The binder covers a largely helical, acid-rich surface of a coil containing protein from unclassified Zobellviridae. The binder is an antibody Fv, and its complexes are all modelled, so structures and binding outcomes alike are predictions, not measurements.

Target sequence: MNQRQLKKLLGRLESGYLDAMIERHTKAGSKPSTIAKFTDQRTKAEEYKNQLADDASHKAHLDSTRPVRLKAAATKMRNTMANQERPRKKDLNE

Starting design: VH: EVQLQQSGAELVKPGASVKLSCTASGFPSNKYFLHWVKQRPEQGLEWIGRIFSGSGRTKYDPKFQGKATITADTSSNAAYLQLSSLTSEDTAVYFCARKLIALDYWGQGTLVTVSS VL: DIVLTQSPASLAVSLGQRATISCRASESVSNSFFNYLHWYQQKPGQPPKLLIYRASKLASGIPTRFSGSGSRTDFTLTINPVEADDVATYYCQQDGGRISAFGGGTKLEIK

Backbone model:
Amino acid sequence: MNQRQLKKLLGRLESGYLDAMIERHTKAGSKPSTIAKFTDQRTKAEEYKNQLADDASHKAHLDSTRPVRLKAAATKMRNTMANQERPRKKDLNE
Amino acid sequence: EVQLQQSGAELVKPGASVKLSCTASGFPSNKYFLHWVKQRPEQGLEWIGRIFSGSGRTKYDPKFQGKATITADTSSNAAYLQLSSLTSEDTAVYFCARKLIALDYWGQGTLVTVSS
Amino acid sequence: DIVLTQSPASLAVSLGQRATISCRASESVSNSFFNYLHWYQQKPGQPPKLLIYRASKLASGIPTRFSGSGSRTDFTLTINPVEADDVATYYCQQDGGRISAFGGGTKLEIK
Repeated sequence: MNQRQLKKLLGRLESGYLDAMIERHTKAGSKPSTIAKFTDQRTKAEEYKNQLADDASHKAHLDSTRPVRLKAAATKMRNTMANQERPRKKDLNE
Repeated sequence: EVQLQQSGAELVKPGASVKLSCTASGFPSNKYFLHWVKQRPEQGLEWIGRIFSGSGRTKYDPKFQGKATITADTSSNAAYLQLSSLTSEDTAVYFCARKLIALDYWGQGTLVTVSS
Repeated sequence: DIVLTQSPASLAVSLGQRATISCRASESVSNSFFNYLHWYQQKPGQPPKLLIYRASKLASGIPTRFSGSGSRTDFTLTINPVEADDVATYYCQQDGGRISAFGGGTKLEIK
């Protein structure tokens, strides 16, 4: 699933559409496969929402440490842990 | 039909590590969030963290950073909670639970006893 | 991080009477659409069971004598009428913050 599709699912989550559909179909006793379509969309949207929140927190941390990181850049032999906190490439290239 | 089966009770010594398992049946674990919850004897519920099994993405309560590690294995339809550097404070029942809107299905819990 | 405070810590209620349990959040657990506050029942030796989700929605298989209300920071679980099967500890949970948390619990007894 690409980012455009995930953004659409996130819109459905944030508007309450997915929860309303799960509740409606559960009350109606709809087919399990029908309910599963909405629950799958909901969990994918929630994972994407969490990914965005983690990425935003990481970026905010990098911005807040920018002066310190510029001074520390001369010690580029710092461990790979600093690289793990960089923004992911897909957020920059998509 | 949805079930979460947890591994058996553990008796471990201080300083050791333990890895607890939670195996899903009746649903594909890689499409759901799984949460871990601690309950000390005669105490309330403490949220430890969660994983989205499909991505492996985790989040923890800061109180458990460095203590708890949550992983998943989609091929076995399971999630795991590893507890390190065990102390008597880690003696508790540990639950796994599936989240959709809320924690709608829970495992039976695993008792971990830390004793010298 | 959002802390939940439940009150009372325990209560005793006569069969057929109303039980009211409070959960207060240190920050709002609501947005324009949803209250991210859930209620669970736990009997000794058992895992918790979901009663109410999103403050007021009844979980599948839960009797209508359980109801929930509230928004933002103040939430209430009501059991009316109380039956013998309701002896348990009740927990609120929020998932509206960065991390989730449970309230301290409320033990319900029959007097």

Numbering runs sequentially along each chain and follows no antibody scheme. At the start, the heavy-chain loops lie along the target helix from T39 to D54, placing lysines and an arginine against its acidic side chains. Light-chain residues cover a second target patch, from E14 to E23.

## Step 1: heavy-chain K99N and light-chain R54H

Together, heavy-chain K99N and light-chain R54H seem to hurt predicted binding relative to the starting design, which remains the incumbent, the best design so far. Heavy-chain K99 in CDR-H3 forms a salt bridge with target E46, despite lying near the like-charged target R42, and light-chain R54 in CDR-L2 pairs with target D19 and E23. The variant has no reliable pose. Losing two positive charges plausibly explains this, but neither substitution can be blamed alone.

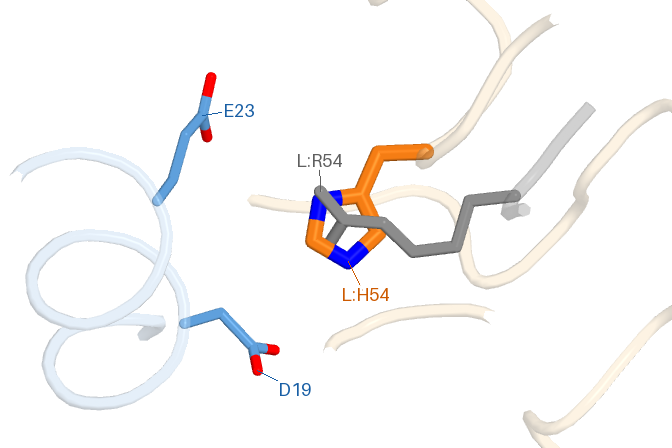
Light-chain R54H is shown with target D19 and E23, with the old side chain gray, the new one orange and target residues blue. Here and below, any dashes link polar atoms that lie close in one sampled model; the discussion ignores those that don't recur across predictions.

## Step 2: light-chain Y53L

Per the model, light-chain Y53L probably does not alter affinity, and it is not adopted. The framework tyrosine hydrogen-bonds to target E23, whereas leucine makes no lasting contact. Light-chain K57 comes to rest against that glutamate, which may compensate.

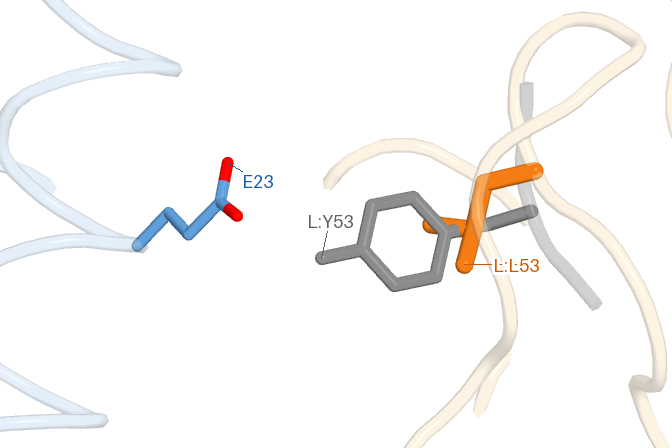
Light-chain Y53L is shown with target E23.

## Step 3: heavy-chain L100F

Heavy-chain L100F leaves the Fv a weaker predicted binder and is dropped. The CDR-H3 leucine sits against target T39 and R42, and its backbone hydrogen-bonds to that arginine. With phenylalanine the binding geometry is uncertain, suggesting that a rigid ring fits this space poorly.

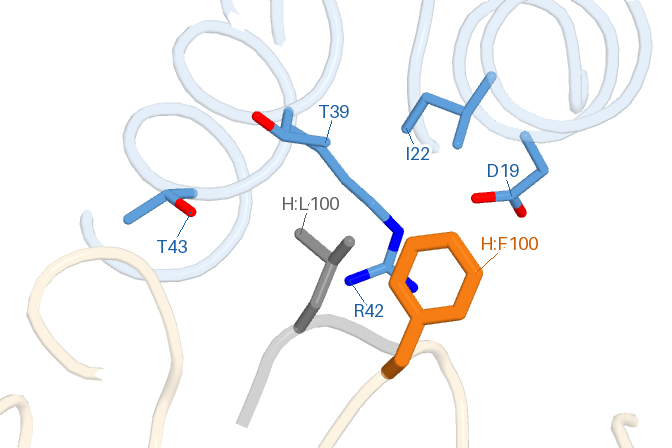
Heavy-chain L100F is shown with target D19, I22, T39, R42 and T43.

## Step 4: heavy-chain F52L

With heavy-chain F52L, computed affinity falls, so the incumbent stands. The CDR-H2 phenylalanine lies over target T43 and E47, while the leucine variant cannot be placed with confidence. A flat ring may cover the nonpolar parts of those side chains better than a smaller, branched group.

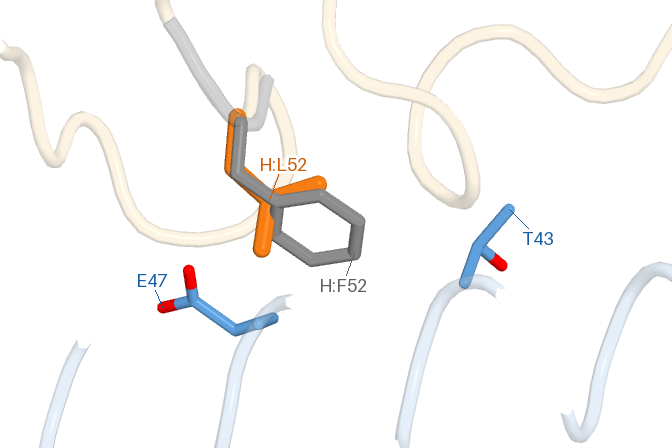
Heavy-chain F52L, laid onto the earlier design's pose, is shown with target T43 and E47.

## Step 5: light-chain Y53W

Set against the incumbent, the light-chain Y53W variant is predicted to bind more weakly and is discarded. Tryptophan replaces the tyrosine that hydrogen-bonds to target E23, and no dependable pose emerges. Since leucine gives up that bond at no evident cost, bulk is the likelier problem.

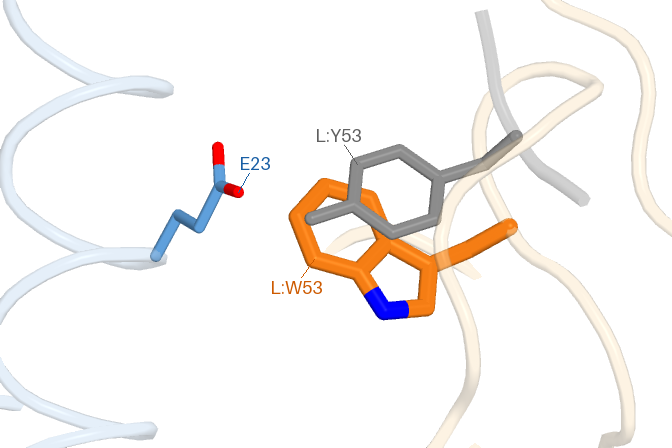
Light-chain Y53W is shown with target E23.

## Step 6: light-chain S32T

If light-chain S32T is applied, binding is expected to go up sharply, and this variant becomes the incumbent. Neither serine nor threonine at this CDR-L1 position touches the target consistently, so the contacts do not explain the gain. The branched threonine might steady the loop's shape.

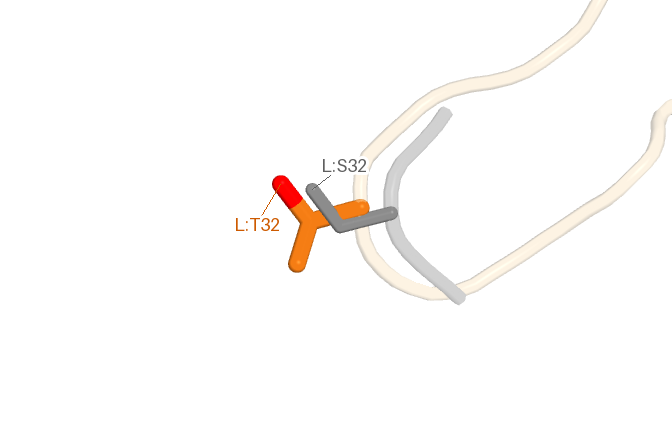
Light-chain S32T is shown, with no target residue near enough to draw.

## Step 7: light-chain N31S

Light-chain N31S seems to hurt modelled binding badly and is not kept. This CDR-L1 asparagine has no persistent target contact in the incumbent, yet the serine variant lacks a reliable pose. No lost contact accounts for the result, though an effect on loop conformation is possible.

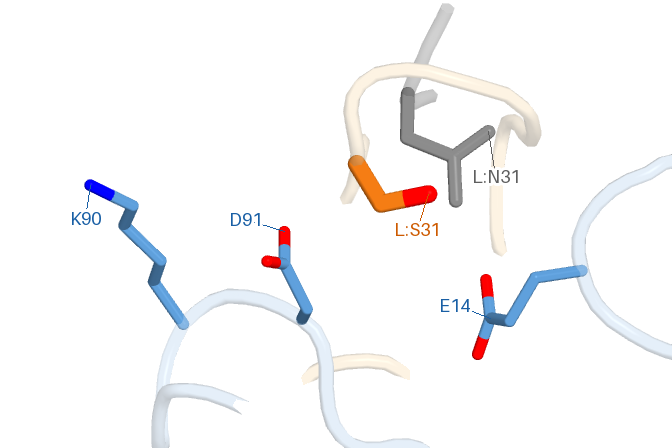
Light-chain N31S is shown with target E14, K90 and D91.

## Step 8: heavy-chain R50H

According to the model, heavy-chain R50H probably lowers affinity greatly, so arginine stays. In the incumbent this CDR-H2 residue hydrogen-bonds to target N50, which histidine only grazes, perhaps for lack of reach. Elsewhere, light-chain K57 loses a salt bridge with target E23, while heavy-chain K31 gains packing against target D40.

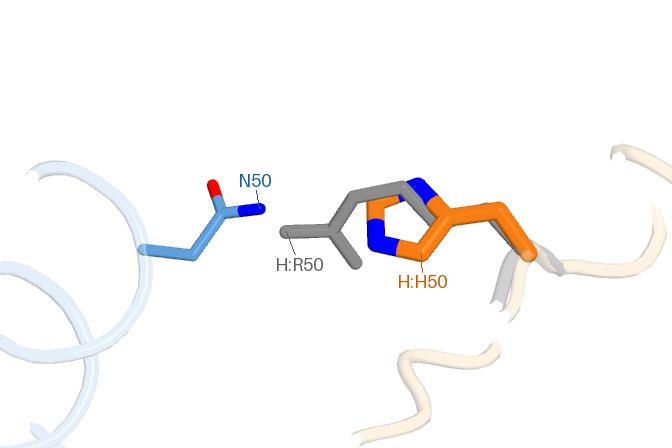
Heavy-chain R50H is shown with target N50, the old binder laid onto the new pose.

## Step 9: light-chain F33I and R54I

Light-chain F33I and R54I leave a far weaker predicted binder, and both are dropped. In the incumbent, light-chain F33 only brushes target E14 and S15, while light-chain R54 lies against target D19 and forms a salt bridge with it. The variant's placement is uncertain. The lost charge pair is a reasonable suspect, but the two effects are not separated.

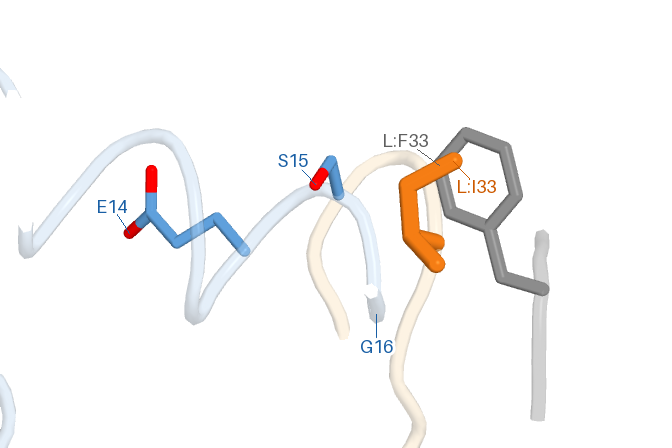
Light-chain F33I is shown with target E14, S15 and G16.

## Step 10: heavy-chain F52W

When the binder takes heavy-chain F52W, its computed affinity falls steeply, and the incumbent stands. Phenylalanine here contacts target E47, and tryptophan adds target T43 and K44, with further packing from CDR-H1. However, hydrogen bonds vanish between heavy-chain R50 and target N50, heavy-chain S55 and target E47, and the heavy-chain L100 backbone and target R42. The larger ring appears to gain packing at the expense of polar geometry.

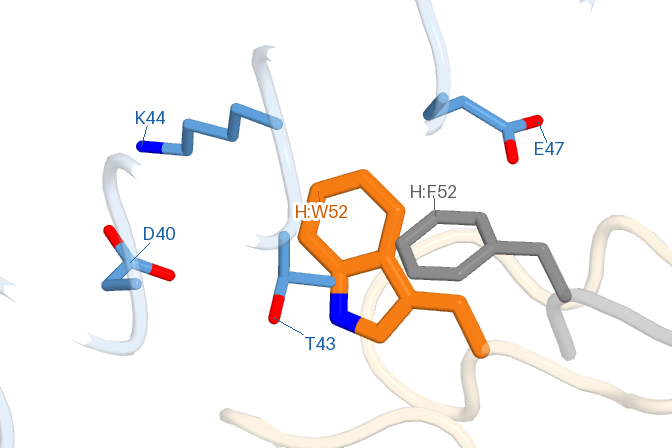
Heavy-chain F52W is shown with target D40, T43, K44 and E47.

## Step 11: heavy-chain L100Y

Compared with the incumbent, the heavy-chain L100Y variant is a much weaker binder in the model and is set aside. Leucine's packing against target T39 and R42, and its backbone bond to the latter, give way to an unresolved pose. As with phenylalanine, an aromatic ring seems ill suited to the site.

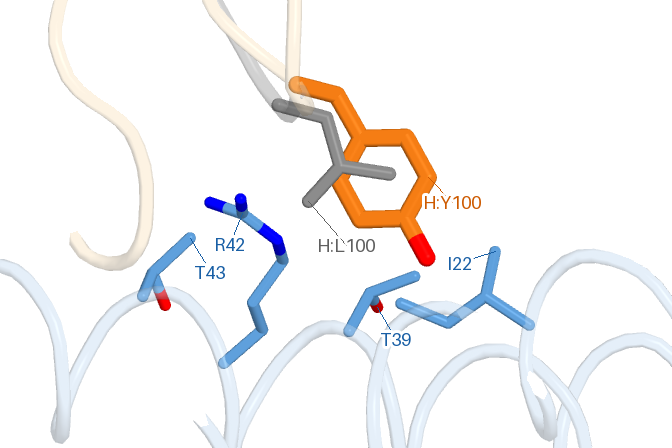
Heavy-chain L100Y, laid onto the earlier design's pose, is shown with target I22, T39, R42 and T43.

## Step 12: heavy-chain N30T and Y32F

If heavy-chain N30T and Y32F are applied, predicted binding goes up, and both CDR-H1 substitutions are carried forward. Before and after, position 30 makes no stable contact and position 32 only skims target T39 and T43. Heavy-chain F33 and F52 now press against target T43, and heavy-chain R50 trades its hydrogen bond to target N50 for packing. The gain may come from this settling of neighbours, and neither substitution can be credited alone.

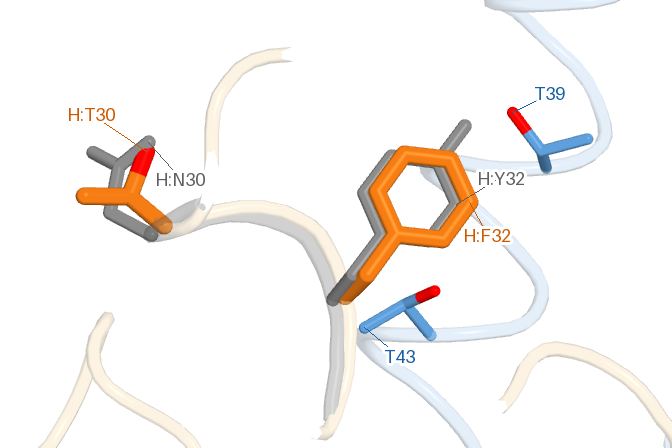
Heavy-chain N30T and Y32F are shown with target T39 and T43.

## Step 13: light-chain N31S

Tried on the new incumbent, light-chain N31S again seems to hurt predicted binding and is left out. Neither asparagine nor serine holds a target contact, so the cause remains unclear, but the preference for asparagine now appears in two backgrounds.

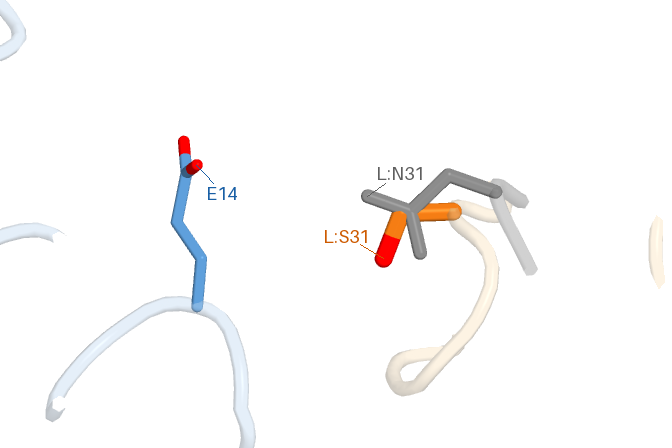
Light-chain N31S is shown with target E14.

## Step 14: light-chain F33Y

Per the model, light-chain F33Y probably leaves affinity about the same, and the incumbent is retained. Phenylalanine makes only glancing contact with target E14, whereas tyrosine rests against both E14 and S15. The added contact brings no evident benefit.

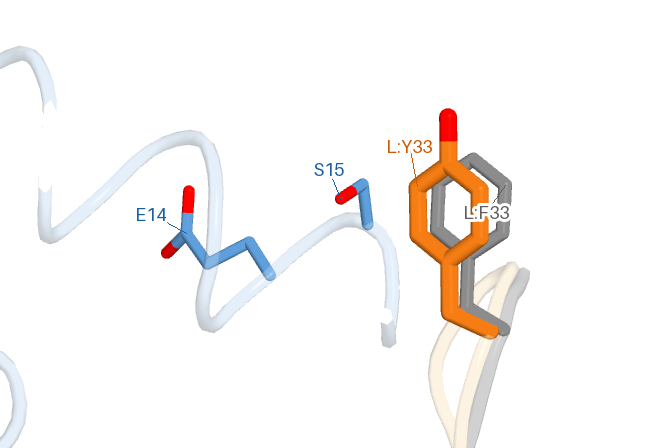
Light-chain F33Y is shown with target E14 and S15.

## Step 15: heavy-chain R57P

Heavy-chain R57P makes the Fv a far weaker predicted binder and is rejected. The CDR-H2 arginine lies along target E47, N50 and Q51 and forms salt bridges with target E47 and D54. The proline variant has no trustworthy pose. Proline removes both charge and reach and may also distort the backbone, any of which could contribute.

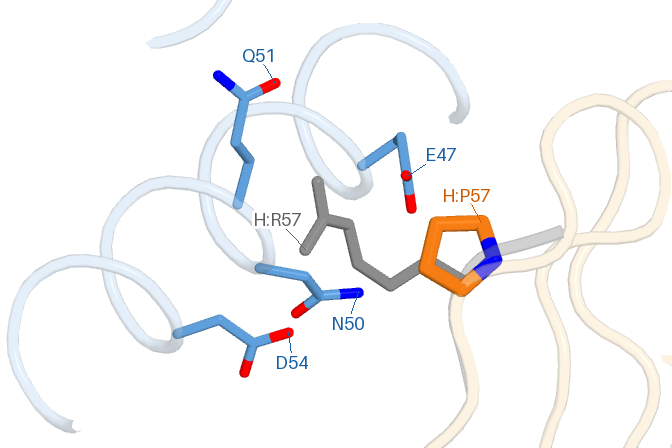
Heavy-chain R57P, laid onto the earlier design's pose, is shown with target E47, N50, Q51 and D54.

## Step 16: heavy-chain I101V

With heavy-chain I101V, modelled affinity falls sharply, so isoleucine stays. This CDR-H3 residue touches target D19 and R42, spanning the two patches, and the valine variant cannot be positioned reliably. Valine is only one carbon smaller, which suggests that the full length of isoleucine is needed to fill the gap.

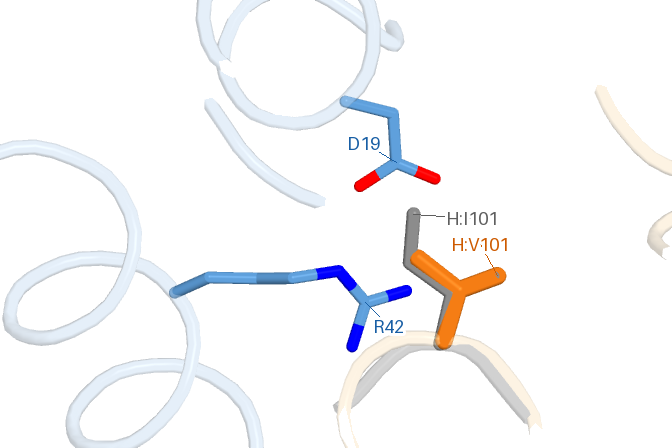
Heavy-chain I101V, laid onto the earlier design's pose, is shown with target D19 and R42.

## Step 17: light-chain F34L

Set against the incumbent, the light-chain F34L variant is a stronger predicted binder and replaces it. Both side chains at this CDR-L1 position lie against target E14 and G16. With leucine, light-chain N31 gains a hydrogen bond to the target E14 backbone, and heavy-chain R50 regains its bond to target N50. The smaller side chain may let these polar groups seat better.

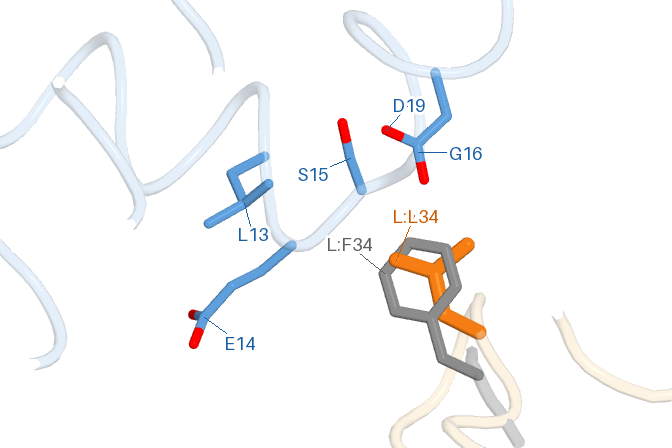
Light-chain F34L is shown with target L13, E14, S15, G16 and D19.

## Step 18: light-chain L34G

If light-chain L34G is applied, binding is expected to go down greatly, so leucine is kept. Glycine loses the packing against target E14 and G16, and the binder adopts a different pose. Some hydrophobic bulk seems necessary to anchor this loop.

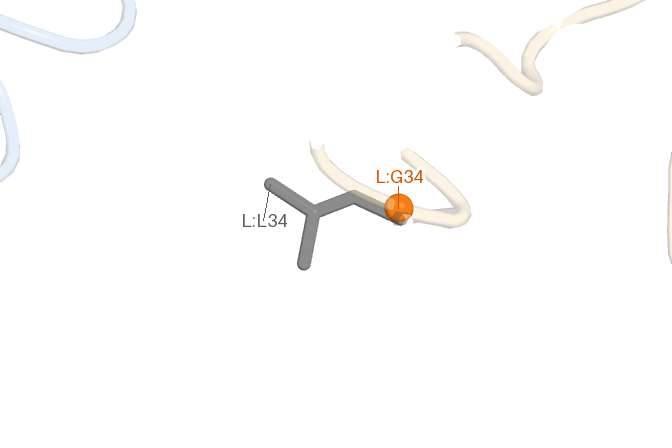
Light-chain L34G is shown, the old binder laid onto the new pose, with no target residue near enough to draw.

## What the predictions favor

The best design carries heavy-chain N30T and Y32F with light-chain S32T and F34L. It is predicted to bind far better than the starting design, and its interface is modelled with confidence.

Final design: VH: EVQLQQSGAELVKPGASVKLSCTASGFPSTKFFLHWVKQRPEQGLEWIGRIFSGSGRTKYDPKFQGKATITADTSSNAAYLQLSSLTSEDTAVYFCARKLIALDYWGQGTLVTVSS VL: DIVLTQSPASLAVSLGQRATISCRASESVSNTFLNYLHWYQQKPGQPPKLLIYRASKLASGIPTRFSGSGSRTDFTLTINPVEADDVATYYCQQDGGRISAFGGGTKLEIK

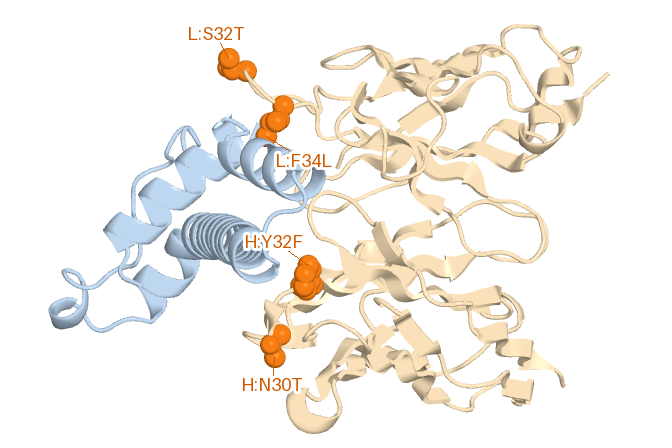
The whole final complex is shown with the target pale blue, the binder pale orange and the side chains that differ from the start as orange spheres.

The predictions favor positive side chains facing the target's acids. Heavy-chain K31 meets target D40, heavy-chain K99 meets target E46, heavy-chain R57 meets target E47 and shares target D54 with heavy-chain K59, and light-chain R54 meets target D19 and E23. Of these, only heavy-chain R57 is tested alone. Hydrogen bonds from heavy-chain R50 and S55 and light-chain N31 supplement the charge pairs.

The hydrophobic contacts call for closely matched sizes: phenylalanine at heavy-chain 52 over target T43 and E47, leucine and isoleucine at heavy-chain 100 and 101 around target R42, and leucine at light-chain 34 against target E14 and G16. Threonine is favored at light-chain 32 despite making no direct contact. Light-chain 53 tolerates leucine, and light-chain 33 tolerates tyrosine.

The predictions argue against removing interface positive charges, placing aromatic rings at heavy-chain 100, or using tryptophan at heavy-chain 52 or light-chain 53. They also disfavor shortening heavy-chain R50, F52 or I101, or light-chain N31 or L34. On this surface they reward side chains that fit while preserving nearby polar bonds, and extra contact alone is not enough.